Biochemist: A phenylalanine on a target helix, ringed by binder side chains, is the landmark of this site. The target is a DUF7041 domain-containing protein from Bilateria, possibly just one domain of it: MHAVALKLPEFWQEHAAVWFAQAEAQFALRGITQEDTKYFYVVAALNSSTASRVLSLLQDPPEDDKYLALKQLLLETFELSEPERARKLLTLPGWGILNRRS

The starting design is a 91-residue minibinder: SEEEEEELTEELKKLYEEFEDAVEIKGQLRKIFRELAKKANDDDDDDDDDDDDDDENILFIELIMVIFKQMAKFMKDLVKKIEELEKKLKS

How do they meet?

Structural biologist: That landmark is target Phe40, surrounded by binder Ile25 from helix 1 and Ile67, Gln70, Met71 and Phe74 from helix 2. Helix 1 also reaches target Leu6 and Tyr41, while helix 2 runs past target Ser48, Leu55 and Leu58. All structures and binding effects here are computed estimates that experiments would have to confirm. Each trial is built on, and compared with, the best design so far, which we call the reference.

Biochemist: Would you expect S91Q to loosen this binder's hold on the target?

Structural biologist: No, the predicted hold is about the same. Neither serine nor glutamine makes lasting contact from the binder's terminal loop, so the starting design remains the reference.

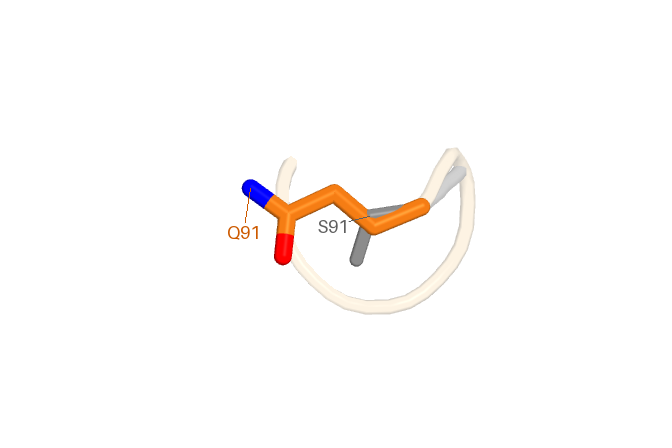
S91Q, with the old side chain gray and the new one orange; target residues, blue in close-ups, are too distant to appear. Throughout, dashed lines are the polar contacts of just the one model drawn; the text follows the consensus of the predictions, so the two can differ.

Biochemist: Were the binder to carry E24R, I25F, I32V and F74W, how would it fare?

Structural biologist: Likely far worse than the reference, with no reliable placement on the target. Binder Glu24 and Ile32 only graze the target, but Ile25 and Phe74 both rest against target Phe40. Enlarging both may crowd that ring, though no mutation is isolated.

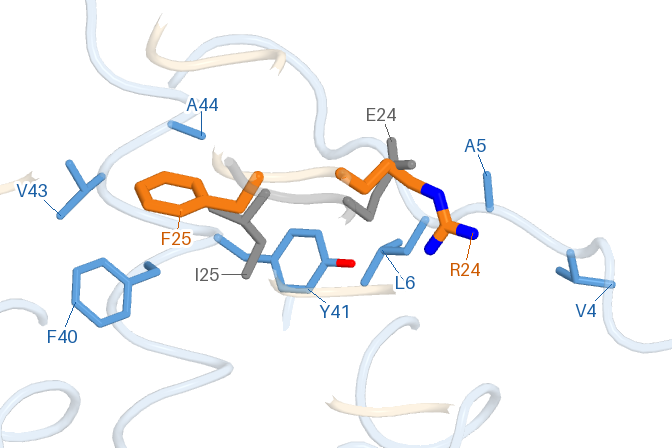
I25F and E24R near target Ala5, Leu6, Phe40 and Tyr41.

Biochemist: Is E18L an upgrade over the reference for binding?

Structural biologist: No, it's a predicted downgrade. Leucine at this helix 1 position lies against target Gln34 as glutamate does, but binder Asp21 loses its hydrogen bond to target Tyr41. That indirect loss may be the cost.

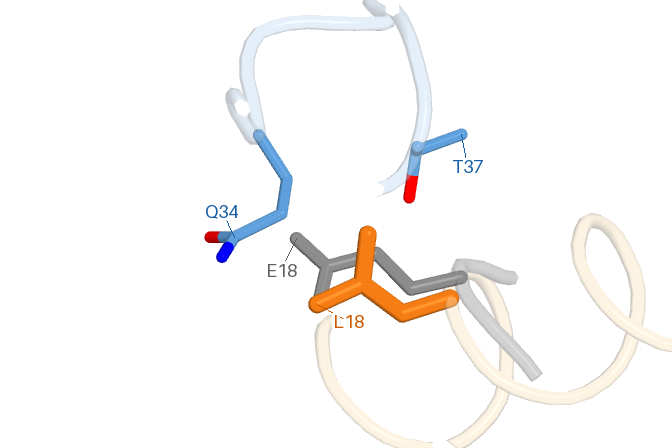
E18L beside target Gln34 and Thr37.

Biochemist: Hypothetically, would F60E make binding worse or better?

Structural biologist: Worse, as modelled. Binder Phe60, on helix 2, covers target Asn47, Ser48 and Ala51, whereas glutamate only brushes Ser48. Binder Gln70 also loses its hydrogen bond to target Tyr39. A carboxylate, which prefers water, is probably a poor cover for this uncharged patch.

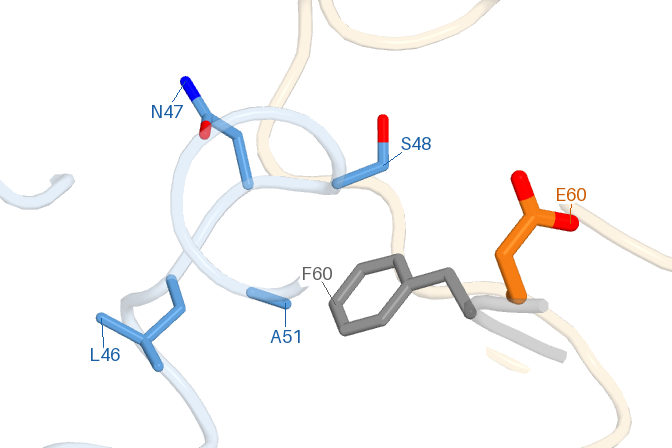
F60E beside target Leu46, Asn47, Ser48 and Ala51.

Biochemist: Would you expect L63K to loosen the hold?

Structural biologist: Yes, the predicted hold loosens greatly. Binder Leu63 nestles against target Leu55 and Leu58, and with lysine no dependable complex emerges. Burying a charge against those leucines presumably costs too much.

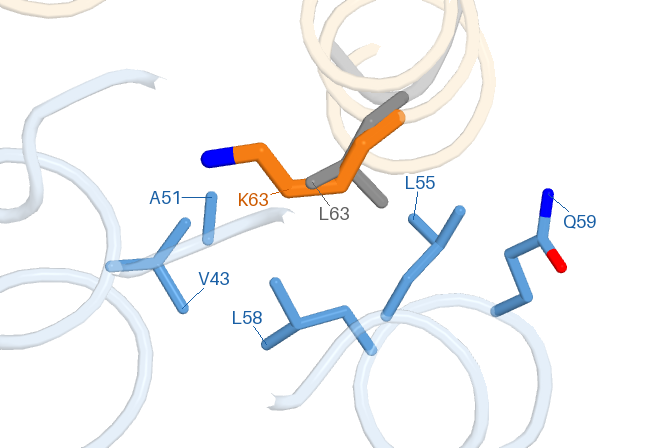
L63K near target Val43, Ala51, Leu55 and Leu58.

Biochemist: With E18L, Q28K, F60D and L63H together, how would the binder fare?

Structural biologist: Likely far worse, and its position becomes uncertain. E18L is already unfavorable alone. Q28K puts a positive charge near target Lys7, while F60D and L63H bring polar groups to places held by nonpolar ones. Any of these could contribute.

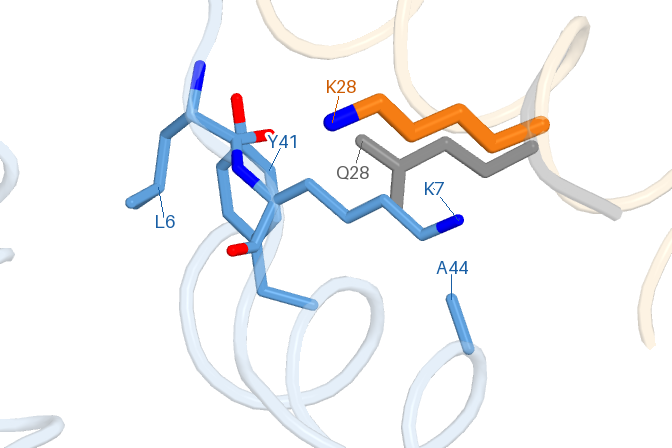
Q28K near target Leu6 and Lys7, with the variant laid onto the earlier design's pose.

Biochemist: Is D21S an upgrade?

Structural biologist: No, it's a large predicted downgrade. Binder Asp21 reaches from helix 1 to target Ile32, Thr37 and Tyr41, hydrogen bonding to the tyrosine. Serine keeps only the packing against that tyrosine. Binder Glu24 gains hydrogen bonds to target Tyr41 and the Leu6 backbone, but these apparently cannot replace aspartate's reach and carboxylate.

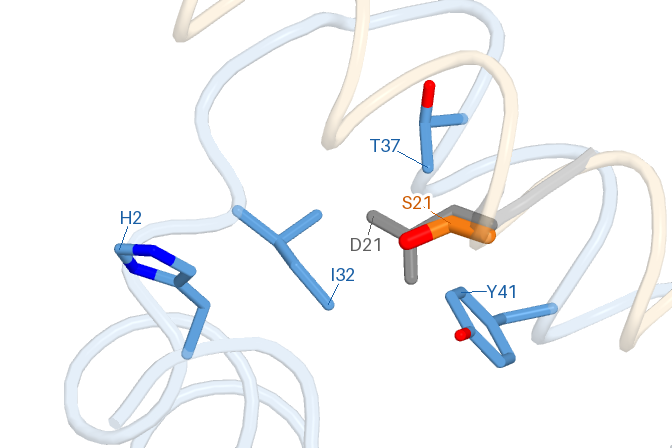
D21S beside target Ile32, Thr37 and Tyr41.

Biochemist: Would E18R, D21E, I25L and L63F make it a worse binder or a better one?

Structural biologist: Much worse in the prediction, with no trustworthy bound arrangement. E18R reverses a charge beside target Gln34, D21E lengthens the partner of target Tyr41, and the others reshape the packing at target Phe40 and Leu55. Similar chemistry need not mean similar fit, but I can't single out a cause.

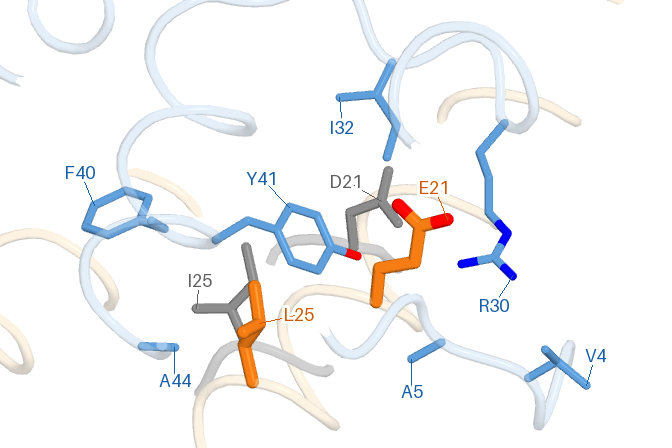
D21E and I25L near target Ile32, Phe40 and Tyr41.

Biochemist: Would you expect E24R, I67V, Q70L and F74P to loosen the hold?

Structural biologist: Yes, the modelled hold is far weaker, and the binder finds no convincing seat. Leucine cannot make binder Gln70's hydrogen bonds to target Tyr39 and the Leu58 backbone. Proline removes a ring from beside target Phe40 and may distort helix 2. Their effects can't be separated from those of the other mutations.

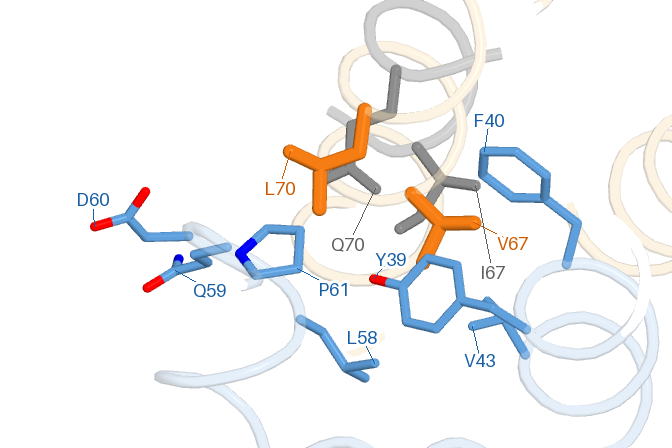
Q70L and I67V near target Tyr39, Phe40, Val43 and Leu58, with the variant laid onto the earlier design's pose.

Biochemist: Were the binder to carry F60L, how would it compare?

Structural biologist: Likely far worse than the reference. Leucine keeps target Ser48 but gives up Asn47 and Ala51, and binder Gln70 again loses its bond to target Tyr39. Hydrophobicity alone seems insufficient here. The contacts don't explain why leucine costs more than glutamate.

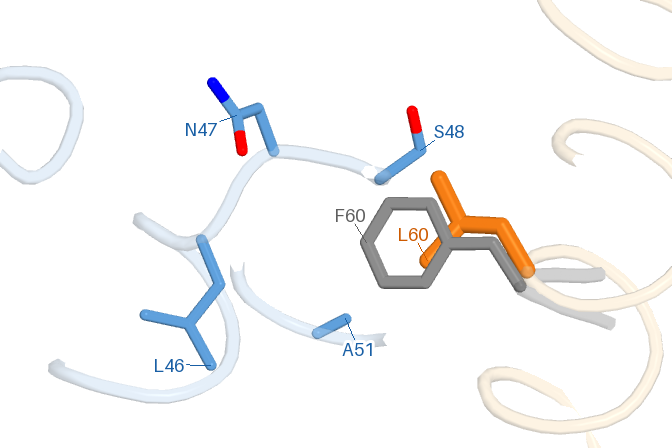
F60L beside target Leu46, Asn47, Ser48 and Ala51.

Biochemist: Is Q28E an upgrade for binding?

Structural biologist: No, it's a steep computed downgrade. Binder Gln28, on helix 1, lies along target Lys7 and hydrogen bonds to the target's Leu6 backbone. Glutamate forms a salt bridge with that lysine but loses the backbone bond. An amide can donate a hydrogen bond where a carboxylate cannot, which may matter more here than pairing charges.

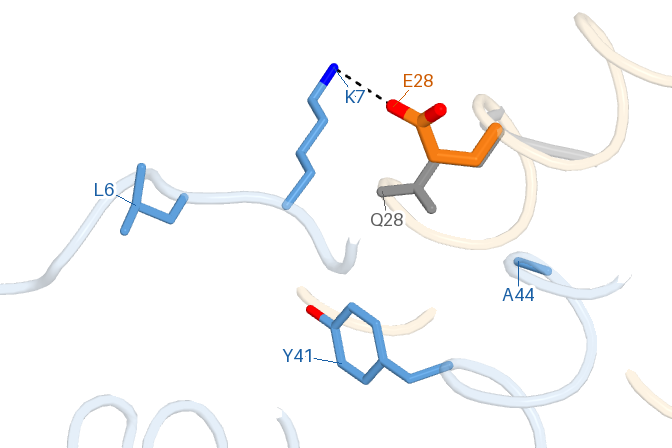
Q28E beside target Leu6 and Lys7.

Biochemist: Hypothetically, would I67T make binding worse or better?

Structural biologist: Better, by prediction, so it is carried into the new reference. Threonine keeps isoleucine's contacts with target Phe40 and Val43. Elsewhere, binder Leu29, Phe60 and Leu63 gain packing against target Val43, Leu46 and Ala51, respectively. The smaller side chain may let the helices settle more snugly. Binder Gln70 loses its hydrogen bonds to target Tyr39 and Leu58, so those appear dispensable.

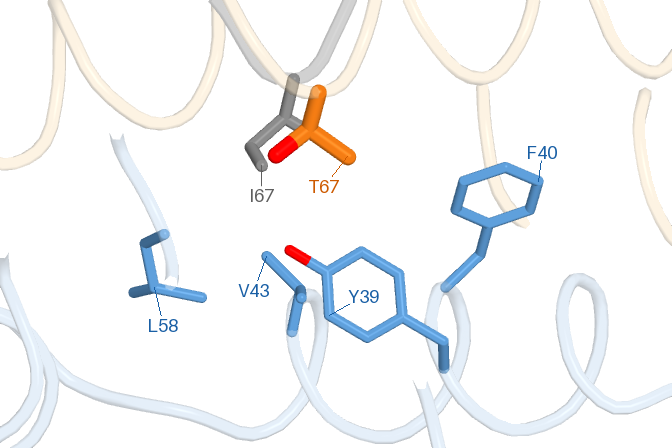
I67T beside target Tyr39, Phe40, Val43 and Leu58.

Biochemist: Would you expect E24N, N57D, F60M and L63I to loosen that design's hold?

Structural biologist: No, they are predicted to tighten it, and all four join the reference. Where binder Glu24 rests on target Ala5, Asn24 hydrogen bonds to target Tyr41 and the Leu6 backbone, a role suited to an amide. Binder Asp57 keeps the bond to target Ser48. Binder Met60 retains only target Ser48 from the ring's broader footprint, and binder Ile63 holds target Leu55, Leu58 and Gln59 while releasing Ala51. Binder Glu56 gains target Ser49, and binder Leu29 and Thr67 leave target Val43. The new hydrogen bonds may outweigh the lost packing, but the credit belongs to the group.

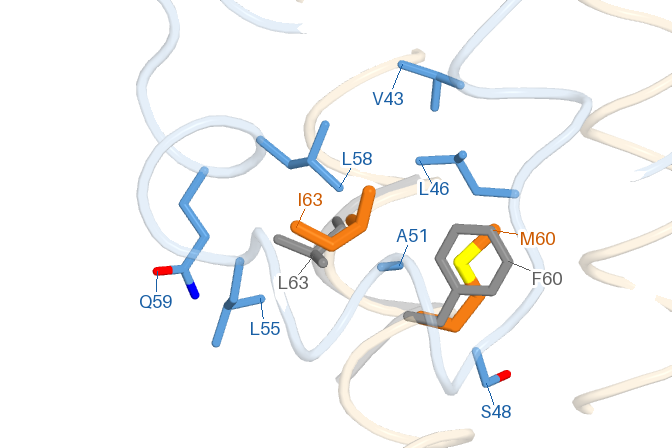
F60M and L63I near target Ser48, Ala51, Leu55, Leu58 and Gln59.

Biochemist: Were it to carry E18S, E56Q, M60Y and V66N, how would it fare?

Structural biologist: Likely far worse than the reference, despite new hydrogen bonds. Binder Gln56 bonds to target Ser52, binder Tyr60 to the target's Leu46 backbone, and binder Asn66 to the backbone of target Leu58 and Gln59. However, binder Ser18 only skims target Gln34, and binder Asp21 and Asp57 lose their bonds to target Tyr41 and Ser48. Polar groups must shed water to pair up, so the gains may not repay those losses.

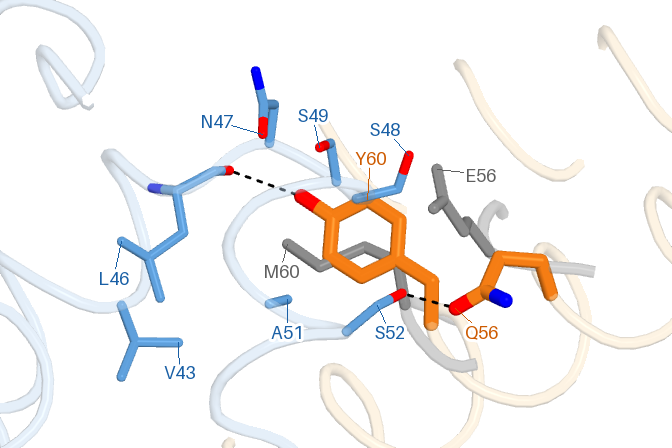
M60Y and E56Q near target Leu46, Asn47, Ser48 and Ser52.

Biochemist: Is the combination of E18D, N24H, E56K and I63F an upgrade?

Structural biologist: No, it's a modelled downgrade. Binder Asp18 adds a hydrogen bond to target Thr37. Binder His24 keeps the backbone bond to target Leu6 but loses the bond to Tyr41, and binder Lys56 gives up the packing at target Ser48 and Ser49. Binder Phe63 trades target Leu55 and Gln59 for Val43 and Ala51, while binder Asp21 loses target Ile32. Such mixed changes point to no single cause.

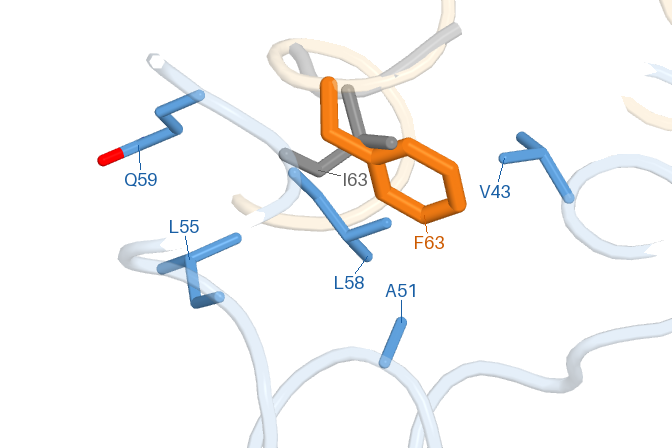
I63F among target Val43, Ala51, Leu55, Leu58 and Gln59.

Biochemist: Would E18K, E20Q, I25Y and F74I make binding worse or better?

Structural biologist: Far worse, as computed, with no well-defined complex. Binder Glu20 has no lasting target contact, but Ile25 and Phe74 flank target Phe40. Enlarging one and taking the ring from the other may spoil that fit, although the charge reversal beside target Gln34 could also matter.

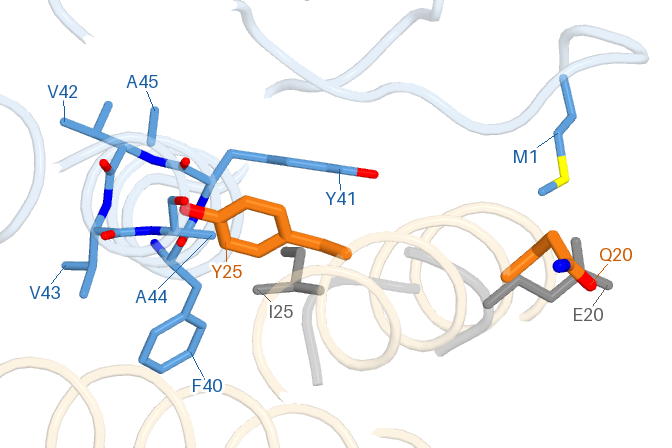
I25Y and E20Q with target Met1, Phe40, Tyr41 and Ala44, the variant laid onto the earlier design's pose.

Biochemist: Would you expect L59I to loosen the hold?

Structural biologist: No, the expected hold is essentially unchanged, so the reference keeps Leu59. Both side chains reach from helix 2 to target Leu55, and isoleucine adds target Ser52. Binder Ile63 exchanges target Gln59 for Ala51, and binder Gln70 regains its bond to the target's Leu58 backbone. These shifts seem to balance out.

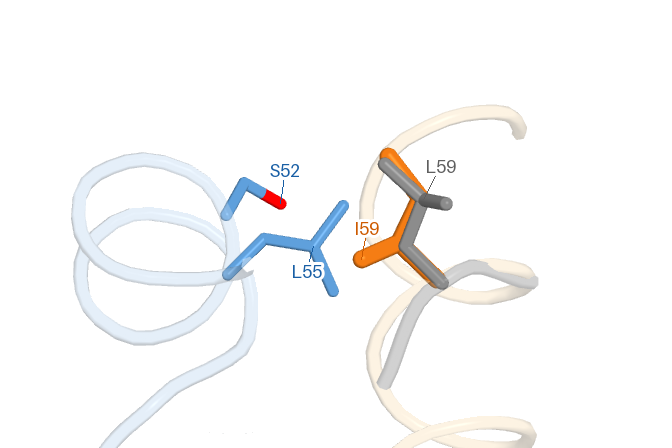
L59I beside target Ser52 and Leu55.

Biochemist: Which design comes out best overall?

Structural biologist: The one carrying E24N, N57D, F60M, L63I and I67T. It is predicted to bind better than the start, and its interface is modelled with confidence.

Its sequence is: SEEEEEELTEELKKLYEEFEDAVNIKGQLRKIFRELAKKANDDDDDDDDDDDDDDEDILMIEIIMVTFKQMAKFMKDLVKKIEELEKKLKS

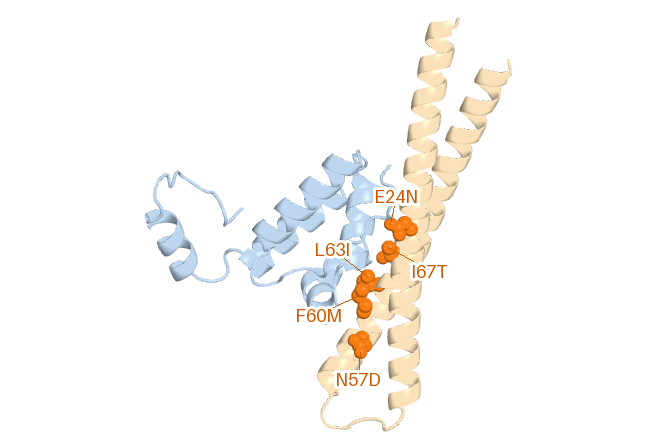
The final complex, with the target pale blue, the binder pale orange and side chains that differ from the start as orange spheres.

Biochemist: So what does this target want from a binder?

Structural biologist: The predictions favor a mostly nonpolar collar around target Phe40, formed by binder Ile25, Met71 and Phe74 with Gln70 and a small Thr67. That threonine is the only improvement shown by a lone mutation. Target Leu55 and Leu58 suit an aliphatic side chain at binder position 63, with leucine or isoleucine at 59.

They also favor precisely placed polar groups: binder Asp21 at target Tyr41, binder Gln28 at the target's Leu6 backbone, and binder Glu18 beside target Gln34. Binder Asn24 bridges target Leu6 and Tyr41, and binder Asp57 and Met60 meet target Ser48, though these are supported only as a set with binder Ile63.

In the binder, the predictions argue against leucine at 18, serine at 21, glutamate at 28, leucine or glutamate at 60, and lysine at 63. Bulkier residues at 25 and replacements at 74 are suspect, though seen only in combinations. Above all, they disfavor buying a new salt bridge or hydrogen bond at the expense of the bonds that binder Asp21 and Gln28 already make.